The starting design was an 89-residue minibinder that lay with two helices against a largely helical site on its target, a bacterial CHAD domain-containing protein. All structures and outcomes described here came from computer prediction, and none was measured.

Target sequence: MSIKIQISPGELIDKFTILDIKLNRIKEKGKNQNIRKEHKILKRQIEKNLPKSKRLSALISKLKIINKALWDIEDQIRVCERKQDFEKKFIKLARSVYQKNDLRSSYKREINKLLGSEIIEEKSYESYS

Starting binder sequence: DSERLRILLRVAIRLLRSLKRENGDVEIEVTPDPDNPGHFTITATFKNGTSITLDVDIDEDSSEANEETRESFRAFILRLLRLLFSFRD

Here is the predicted structure of the unmutated complex.
Amino acid sequence: MSIKIQISPGELIDKFTILDIKLNRIKEKGKNQNIRKEHKILKRQIEKNLPKSKRLSALISKLKIINKALWDIEDQIRVCERKQDFEKKFIKLARSVYQKNDLRSSYKREINKLLGSEIIEEKSYESYS
Amino acid sequence: DSERLRILLRVAIRLLRSLKRENGDVEIEVTPDPDNPGHFTITATFKNGTSITLDVDIDEDSSEANEETRESFRAFILRLLRLLFSFRD
């Protein structure tokens, strides 16, 4: 049984770029296989439902870069926490989080604007018998 | 000092705004302590009923009170950051 969930193209692409990063960075075999399965499902939905364009490809790339940067920032914040060092570097990292989340949100909005759609219908069809 | 507290407060507020953008409704409440002037709490309550509370004590004449408040801000900021990074889970 599957459940149909309405999701904007910006949210779908954001989730896909995060899965792509996870696939490359989480190496534990069981987790990696689960990530790979979900990544394939989302890739098919994107290819089936979203038009191809150079503008969309550029926005996807920018969103992936921002999500990679956020991942790296969290790793550095974890180092600050382990060292109990909450001075200048920690503050700069924390500021970078909200600055980059603003960019992430803006790229998701640009994807939604480009594609003119808030709804993607896809995941539920394969479970119908 | 009190400038460091103001920087931490600004960072916390900006992280809360970022969380509101990501998670939808976040209610922010500032509650003064009537028994202790200069003490107040900031509570962020999320849609699922979860809340995070920060105790603030700003006293320009007490480095001990300000250090305790800075420690509270750091813990609060770390909790906000964990929520913002939940996409990694």

On the binder's first helix, Arg14 and Leu15 rested against target Tyr98, with Leu15 also reaching Val97, while Ser18, Arg21 and Glu22 made polar contacts further along. On its second helix, Ile77, Leu78, Leu81 and Phe85 covered a mostly nonpolar target surface that included Leu70, Phe86, Phe90 and Val97. Near the binder's C-terminus, Phe87 touched target Ile18, Arg88 formed salt bridges with target Glu74 and Asp75, and the backbone hydrogen-bonded to target Lys22.

The first candidate, p.Phe87Trp, came out ahead of the starting design in the prediction. At the end of the second helix, tryptophan kept phenylalanine's contact with target Ile18 and the backbone hydrogen bond to target Lys22, and it also reached target Trp71. The larger ring probably covered more nonpolar surface, outweighing a lost contact between binder Phe85 and target Ile77. This candidate became the current lead.

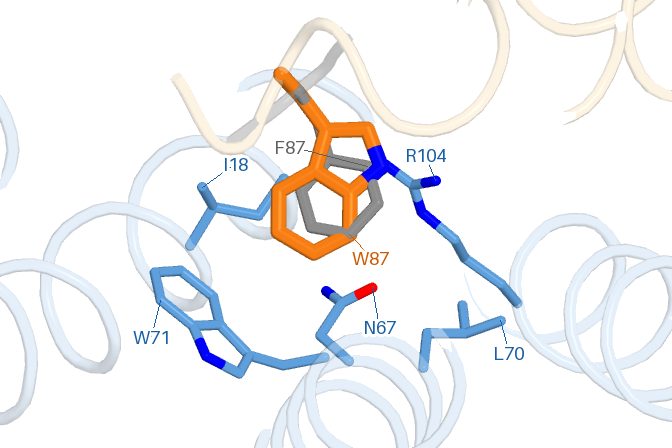
Binder p.Phe87Trp near target Ile18, Leu70 and Trp71, with the old side chain in gray, the new one in orange and target residues in blue. Dashes in these pictures mark polar contacts in a single prediction; the text follows the consensus of the predictions, so the two can differ.

With p.Leu15Arg, in the first helix, there was a large predicted loss. Leucine had nestled against target Val97 and Tyr98. Arginine still touched Tyr98, but it left Val97 and brought its positive charge close to target Arg95. The binder shifted, and its Arg14 and Ile77 lost their holds on target Tyr98 and Phe90. A long, charged side chain seemed poorly suited to this nonpolar spot.

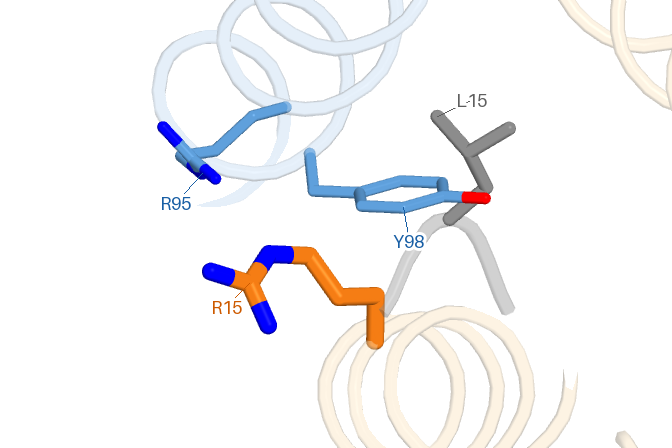
Binder p.Leu15Arg beside target Arg95 and Tyr98, with the earlier binder laid onto the new pose.

The pair p.Arg14Ile and p.Arg88His fell far behind the current lead in the prediction. Ile14 lay against target Arg95 and Tyr98 but could not keep the salt bridge that Arg14 made with target Asp102 in the lead. His88 stayed against target Trp71 and hydrogen-bonded to Glu74, without arginine's salt bridges to Glu74 and Asp75. Both helices thus gave up charge pairing, and the cost could not be divided between them.

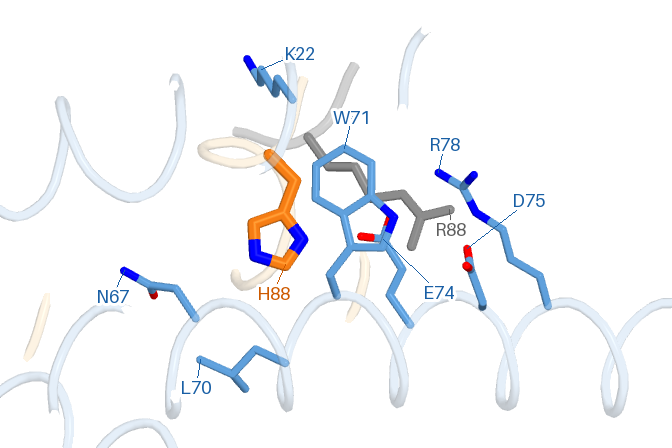
Binder p.Arg88His among target Lys22, Trp71, Glu74 and Asp75.

Predicted binding was essentially unchanged by p.Arg21Leu. This first-helix arginine had paired with target Asp102 and leaned on Ser105, whereas leucine only grazed them. That salt bridge was apparently dispensable, perhaps because binder Arg14 also paired with Asp102. As with every tie, the current lead was kept.

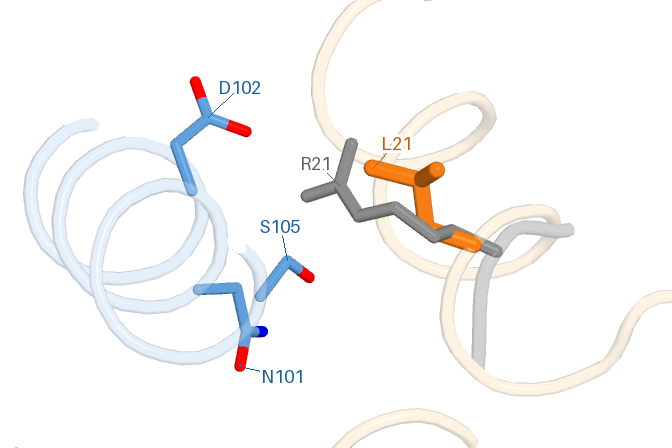
Binder p.Arg21Leu near target Asn101, Asp102 and Ser105.

A candidate combining p.Leu15Tyr and p.Arg88Ile underperformed severely in silico. It could not be placed on the target with confidence, so its contacts were unknown. Tyrosine may have been too bulky for leucine's place by target Val97 and Tyr98, and isoleucine had no charge to offer target Glu74 and Asp75. Either or both could have been responsible.

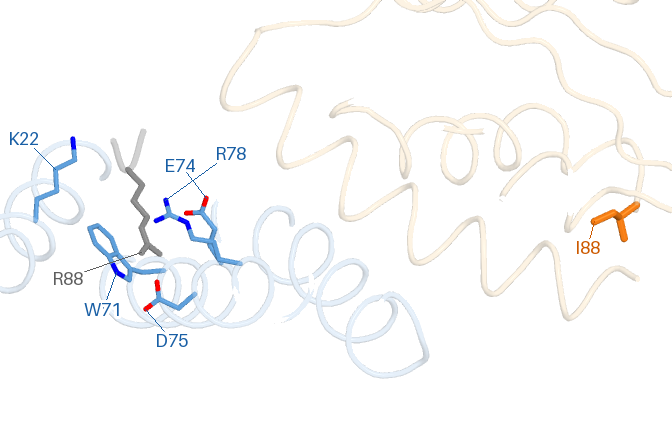
Binder p.Arg88Ile near target Trp71, Glu74 and Asp75, with the variant laid onto the earlier design's pose.

At the N-terminus, p.Asp1Gly and p.Arg4Glu together left the prediction about level. Position 1 had no lasting contact with the target as either residue. Arg4 had only brushed target Glu87, and Glu4 held no stable contact, so even a charge reversal had little to disturb here.

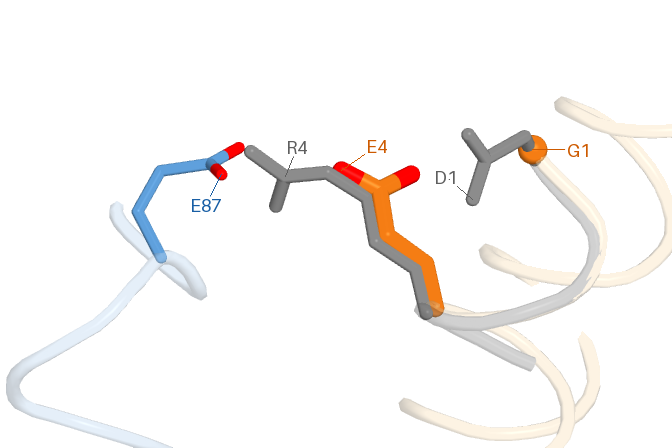
Binder p.Arg4Glu and p.Asp1Gly, shown with target Glu87.

The substitution p.Arg70Pro, in the second helix, made no appreciable difference to predicted binding. Neither side chain engaged the target consistently, although neighbouring binder Thr69 gained hydrogen bonds with target Phe86 and Glu87. Proline often disrupts a helix, but it appeared to be tolerated at this position.

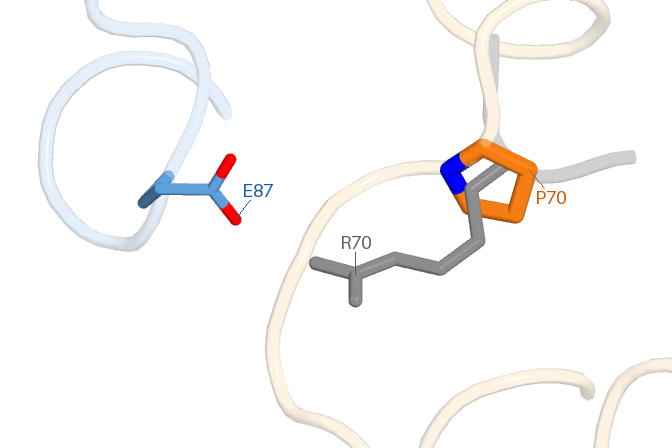
Binder p.Arg70Pro, shown with target Glu87.

The p.Val11Arg candidate was markedly inferior by the score. In the current lead, this first-helix valine sat against target Tyr98, whereas arginine found no stable partner. The binder moved, pulling its Arg14 off target Tyr98 and its Leu15 off target Val97. The likely lesson was that a compact nonpolar side chain let the helix settle where a long, charged one did not.

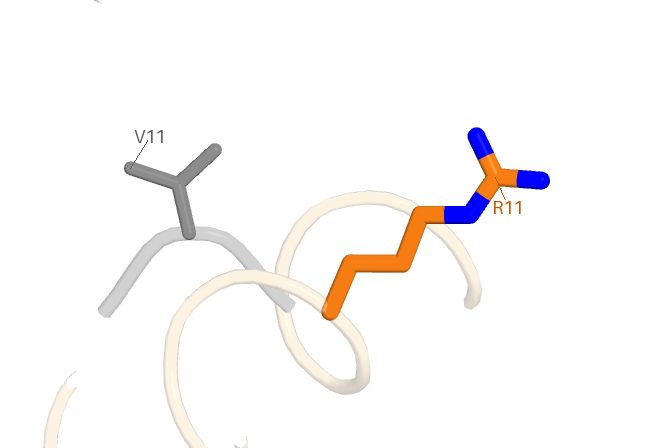
Binder p.Val11Arg, with the earlier binder laid onto the new pose and no target residue near enough to be drawn.

Predicted binding was reduced when p.Asp1Gly was combined with p.Leu81Ala. Position 1 again stayed clear of the target. On the second helix, Leu81 had fitted among target Ile77, Phe90 and Val97, and alanine was too short to maintain any of these contacts. An unfilled hydrophobic space was the likelier cause, although p.Leu81Ala was not tested alone.

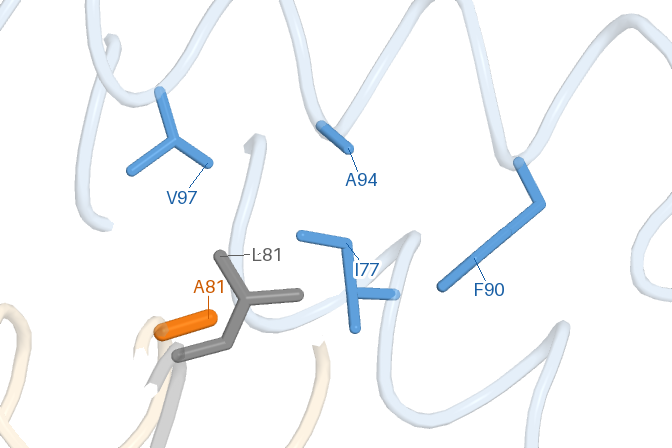
Binder p.Leu81Ala facing target Ile77, Phe90, Ala94 and Val97.

On its own, p.Arg88Glu produced a large predicted loss. Arginine had lain along target Trp71 and Glu74, hydrogen-bonded to the backbone of Trp71, and formed salt bridges with Glu74 and Asp75. Glutamate retained none of this and was probably repelled by the two acids. Although target Arg78 was also close, this part of the site evidently favored a positive partner.

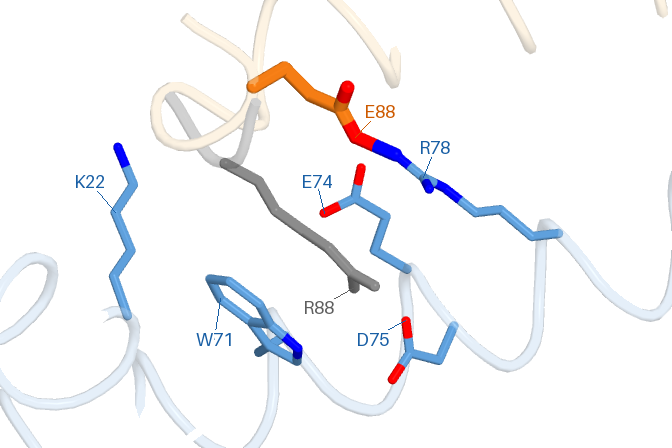
Binder p.Arg88Glu near target Trp71, Glu74, Asp75 and Arg78.

Together, p.Phe85Asp and p.Arg88Tyr came out far behind in the prediction. Phe85 had spanned target Leu70, Glu74 and Val97. Aspartate formed a salt bridge with target Arg78, but it abandoned both nonpolar partners and put negative charge beside Glu74. Tyr88 touched target Trp71 and Arg78 and hydrogen-bonded to Asp75. The new polar contacts apparently did not repay the lost packing and arginine salt bridges, though neither substitution could be singled out.

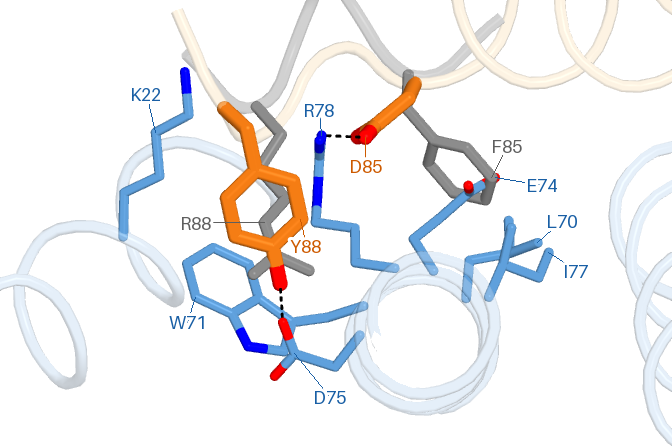
Binder p.Arg88Tyr and p.Phe85Asp among target Leu70, Trp71, Glu74, Asp75 and Arg78.

The p.Leu81Ile candidate roughly matched the current lead in silico. Isoleucine kept leucine's contact with target Ile77 and exchanged Phe90 and Val97 for Ala94. Set beside the earlier alanine candidate, this suggested that enough nonpolar bulk mattered more here than its exact shape.

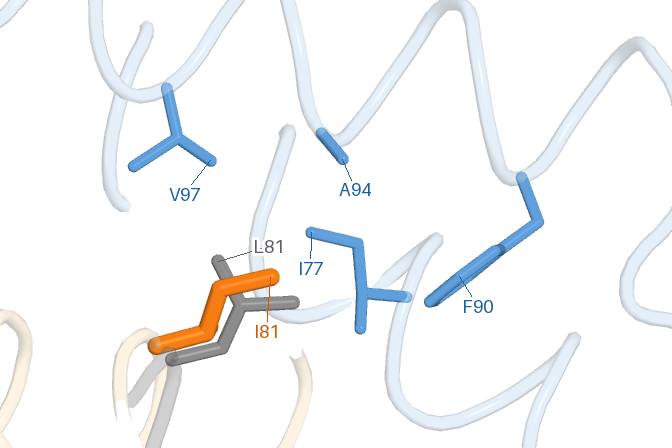
Binder p.Leu81Ile facing target Ile77, Phe90, Ala94 and Val97.

The combination of p.Leu78Met and p.Arg88Trp was inferior by the score. Methionine preserved leucine's contacts with target Glu81, Phe86 and Phe90 and added target Ile77. Trp88 spread over target Ile18, Lys22, Leu70 and Trp71, but the salt bridges to Glu74 and Asp75 were gone. Binder Trp87 also lost its contact with target Trp71 and its hydrogen bond to Lys22, as though the neighbouring tryptophans competed for one surface.

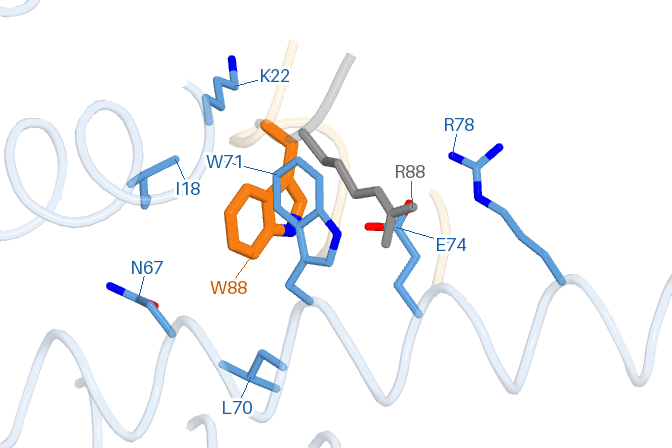
Binder p.Arg88Trp among target Ile18, Lys22, Leu70, Trp71 and Glu74.

Taken alone, p.Leu78Met gave neither a predicted gain nor a loss. The flexible methionine again kept all of leucine's partners and reached target Ile77, to no evident benefit. This pointed to p.Arg88Trp as the source of the preceding loss: broad aromatic contact seemed no substitute for arginine's charge pairing.

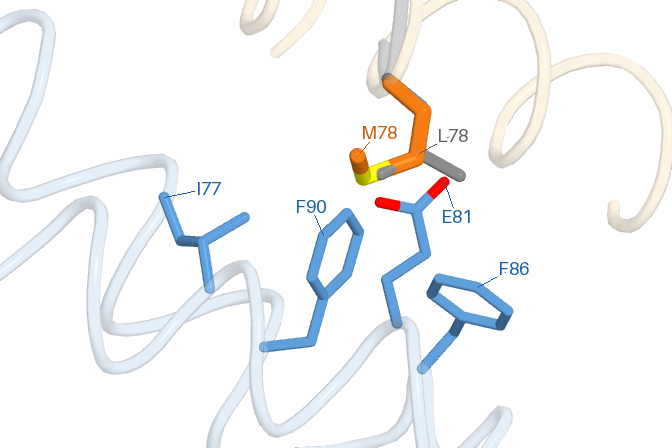
Binder p.Leu78Met beside target Ile77, Glu81, Phe86 and Phe90.

The first-helix substitution p.Ser18Trp underperformed in silico. In the current lead, serine only skimmed target Tyr98, Asn101 and Asp102. Tryptophan pressed against Asn101 and hydrogen-bonded to its backbone, while binder Glu22 lost a salt bridge with target Arg104. The large ring may have crowded this polar stretch, though the contacts did not fully explain the result.

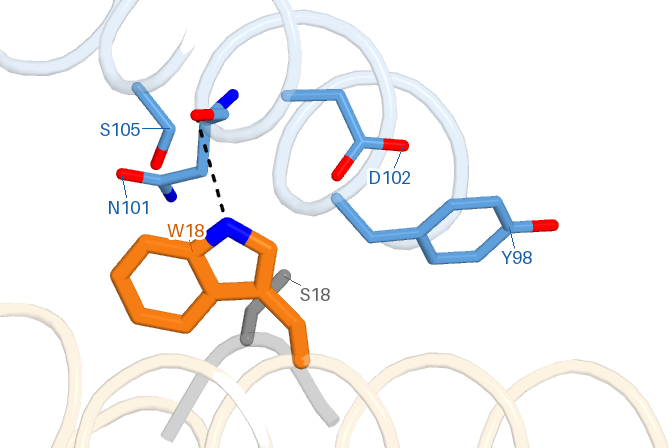
Binder p.Ser18Trp near target Tyr98, Asn101, Asp102 and Ser105.

A predicted loss followed p.Trp87Val. Valine held neither tryptophan's contacts with target Ile18 and Trp71 nor the backbone hydrogen bond to target Lys22. Its neighbours loosened too: binder Phe85 left target Leu70, and binder Arg88 lost its hydrogen bond to target Trp71. Together with the phenylalanine comparison, this implied that a large ring helped seat the whole end of the helix.

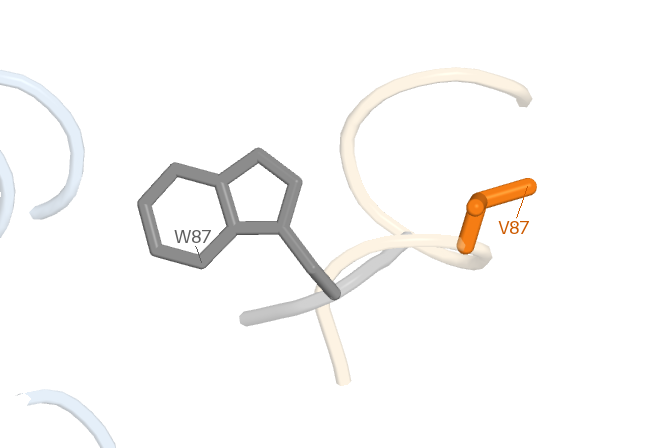
Binder p.Trp87Val, with the earlier binder laid onto the new pose and no target residue near enough to be drawn.

Predicted binding was improved by p.Arg4Glu together with p.Asp89Asn. Glu4 sat near the like-charged target Glu87, which arginine had barely reached. At the C-terminus, Asp89's salt bridge with target Lys22 gave way to a hydrogen bond from the backbone of Asn89, and binder Arg21 gained closer contact with target Asp102. These changes offered no clear explanation for the gain. The earlier tie involving p.Arg4Glu hinted at position 89, but p.Asp89Asn was never tested alone. Both substitutions were carried into the new lead.

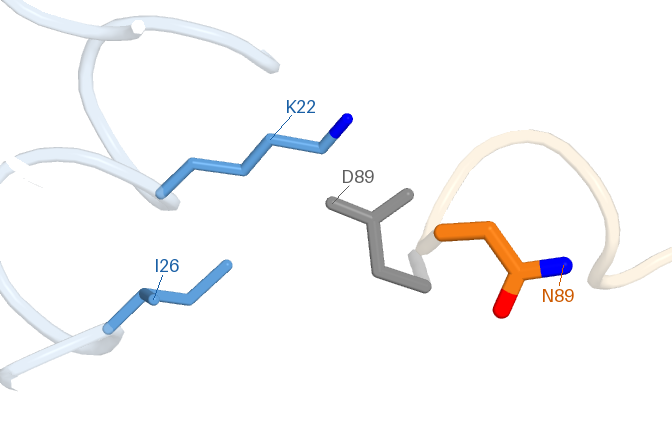
Binder p.Asp89Asn near target Lys22 and Ile26.

That candidate was the best overall. It differed from the starting design by p.Arg4Glu, p.Phe87Trp and p.Asp89Asn, came out ahead of it in the prediction, and had a confidently modelled interface.

Final binder sequence: DSEELRILLRVAIRLLRSLKRENGDVEIEVTPDPDNPGHFTITATFKNGTSITLDVDIDEDSSEANEETRESFRAFILRLLRLLFSWRN

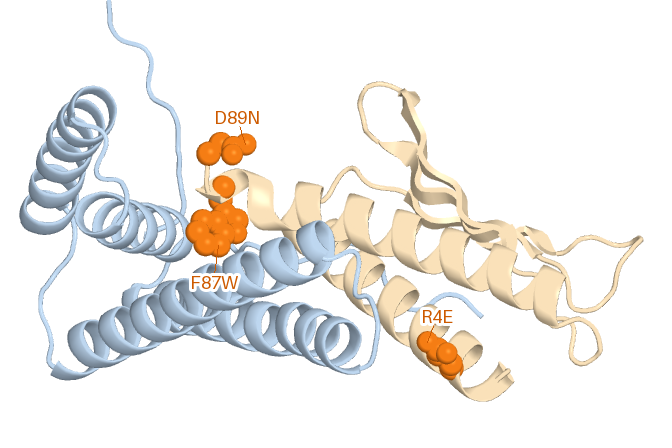
The whole final complex, with the target in pale blue, the binder in pale orange and side chains that differ from the start as orange spheres.

For this target, the predictions favored a nonpolar face across both binder helices, with an anchor at the C-terminal end. On the first helix, that meant compact hydrophobic residues such as Val11 and Leu15 against target Tyr98 and Val97. On the second, it meant leucine or methionine at 78 and leucine or isoleucine at 81, facing the target surface around Ile77 and Phe90. The anchor was a large aromatic residue at 87, preferably tryptophan, against target Ile18 and Trp71, followed by Arg88 paired with target Glu74 and Asp75. Every candidate lacking Arg88 fell behind, although most carried a second substitution.

Binder Arg14 and Phe85 also appeared worth keeping, on the weaker evidence of paired changes, and Glu4 and Asn89 were favored as a pair. Positions 1, 21 and 70 tolerated the replacements tried. The predictions argued against arginine at binder positions 11 or 15, a bulky ring at 18, a small side chain at 87 and probably at 81, and negative charge at 88.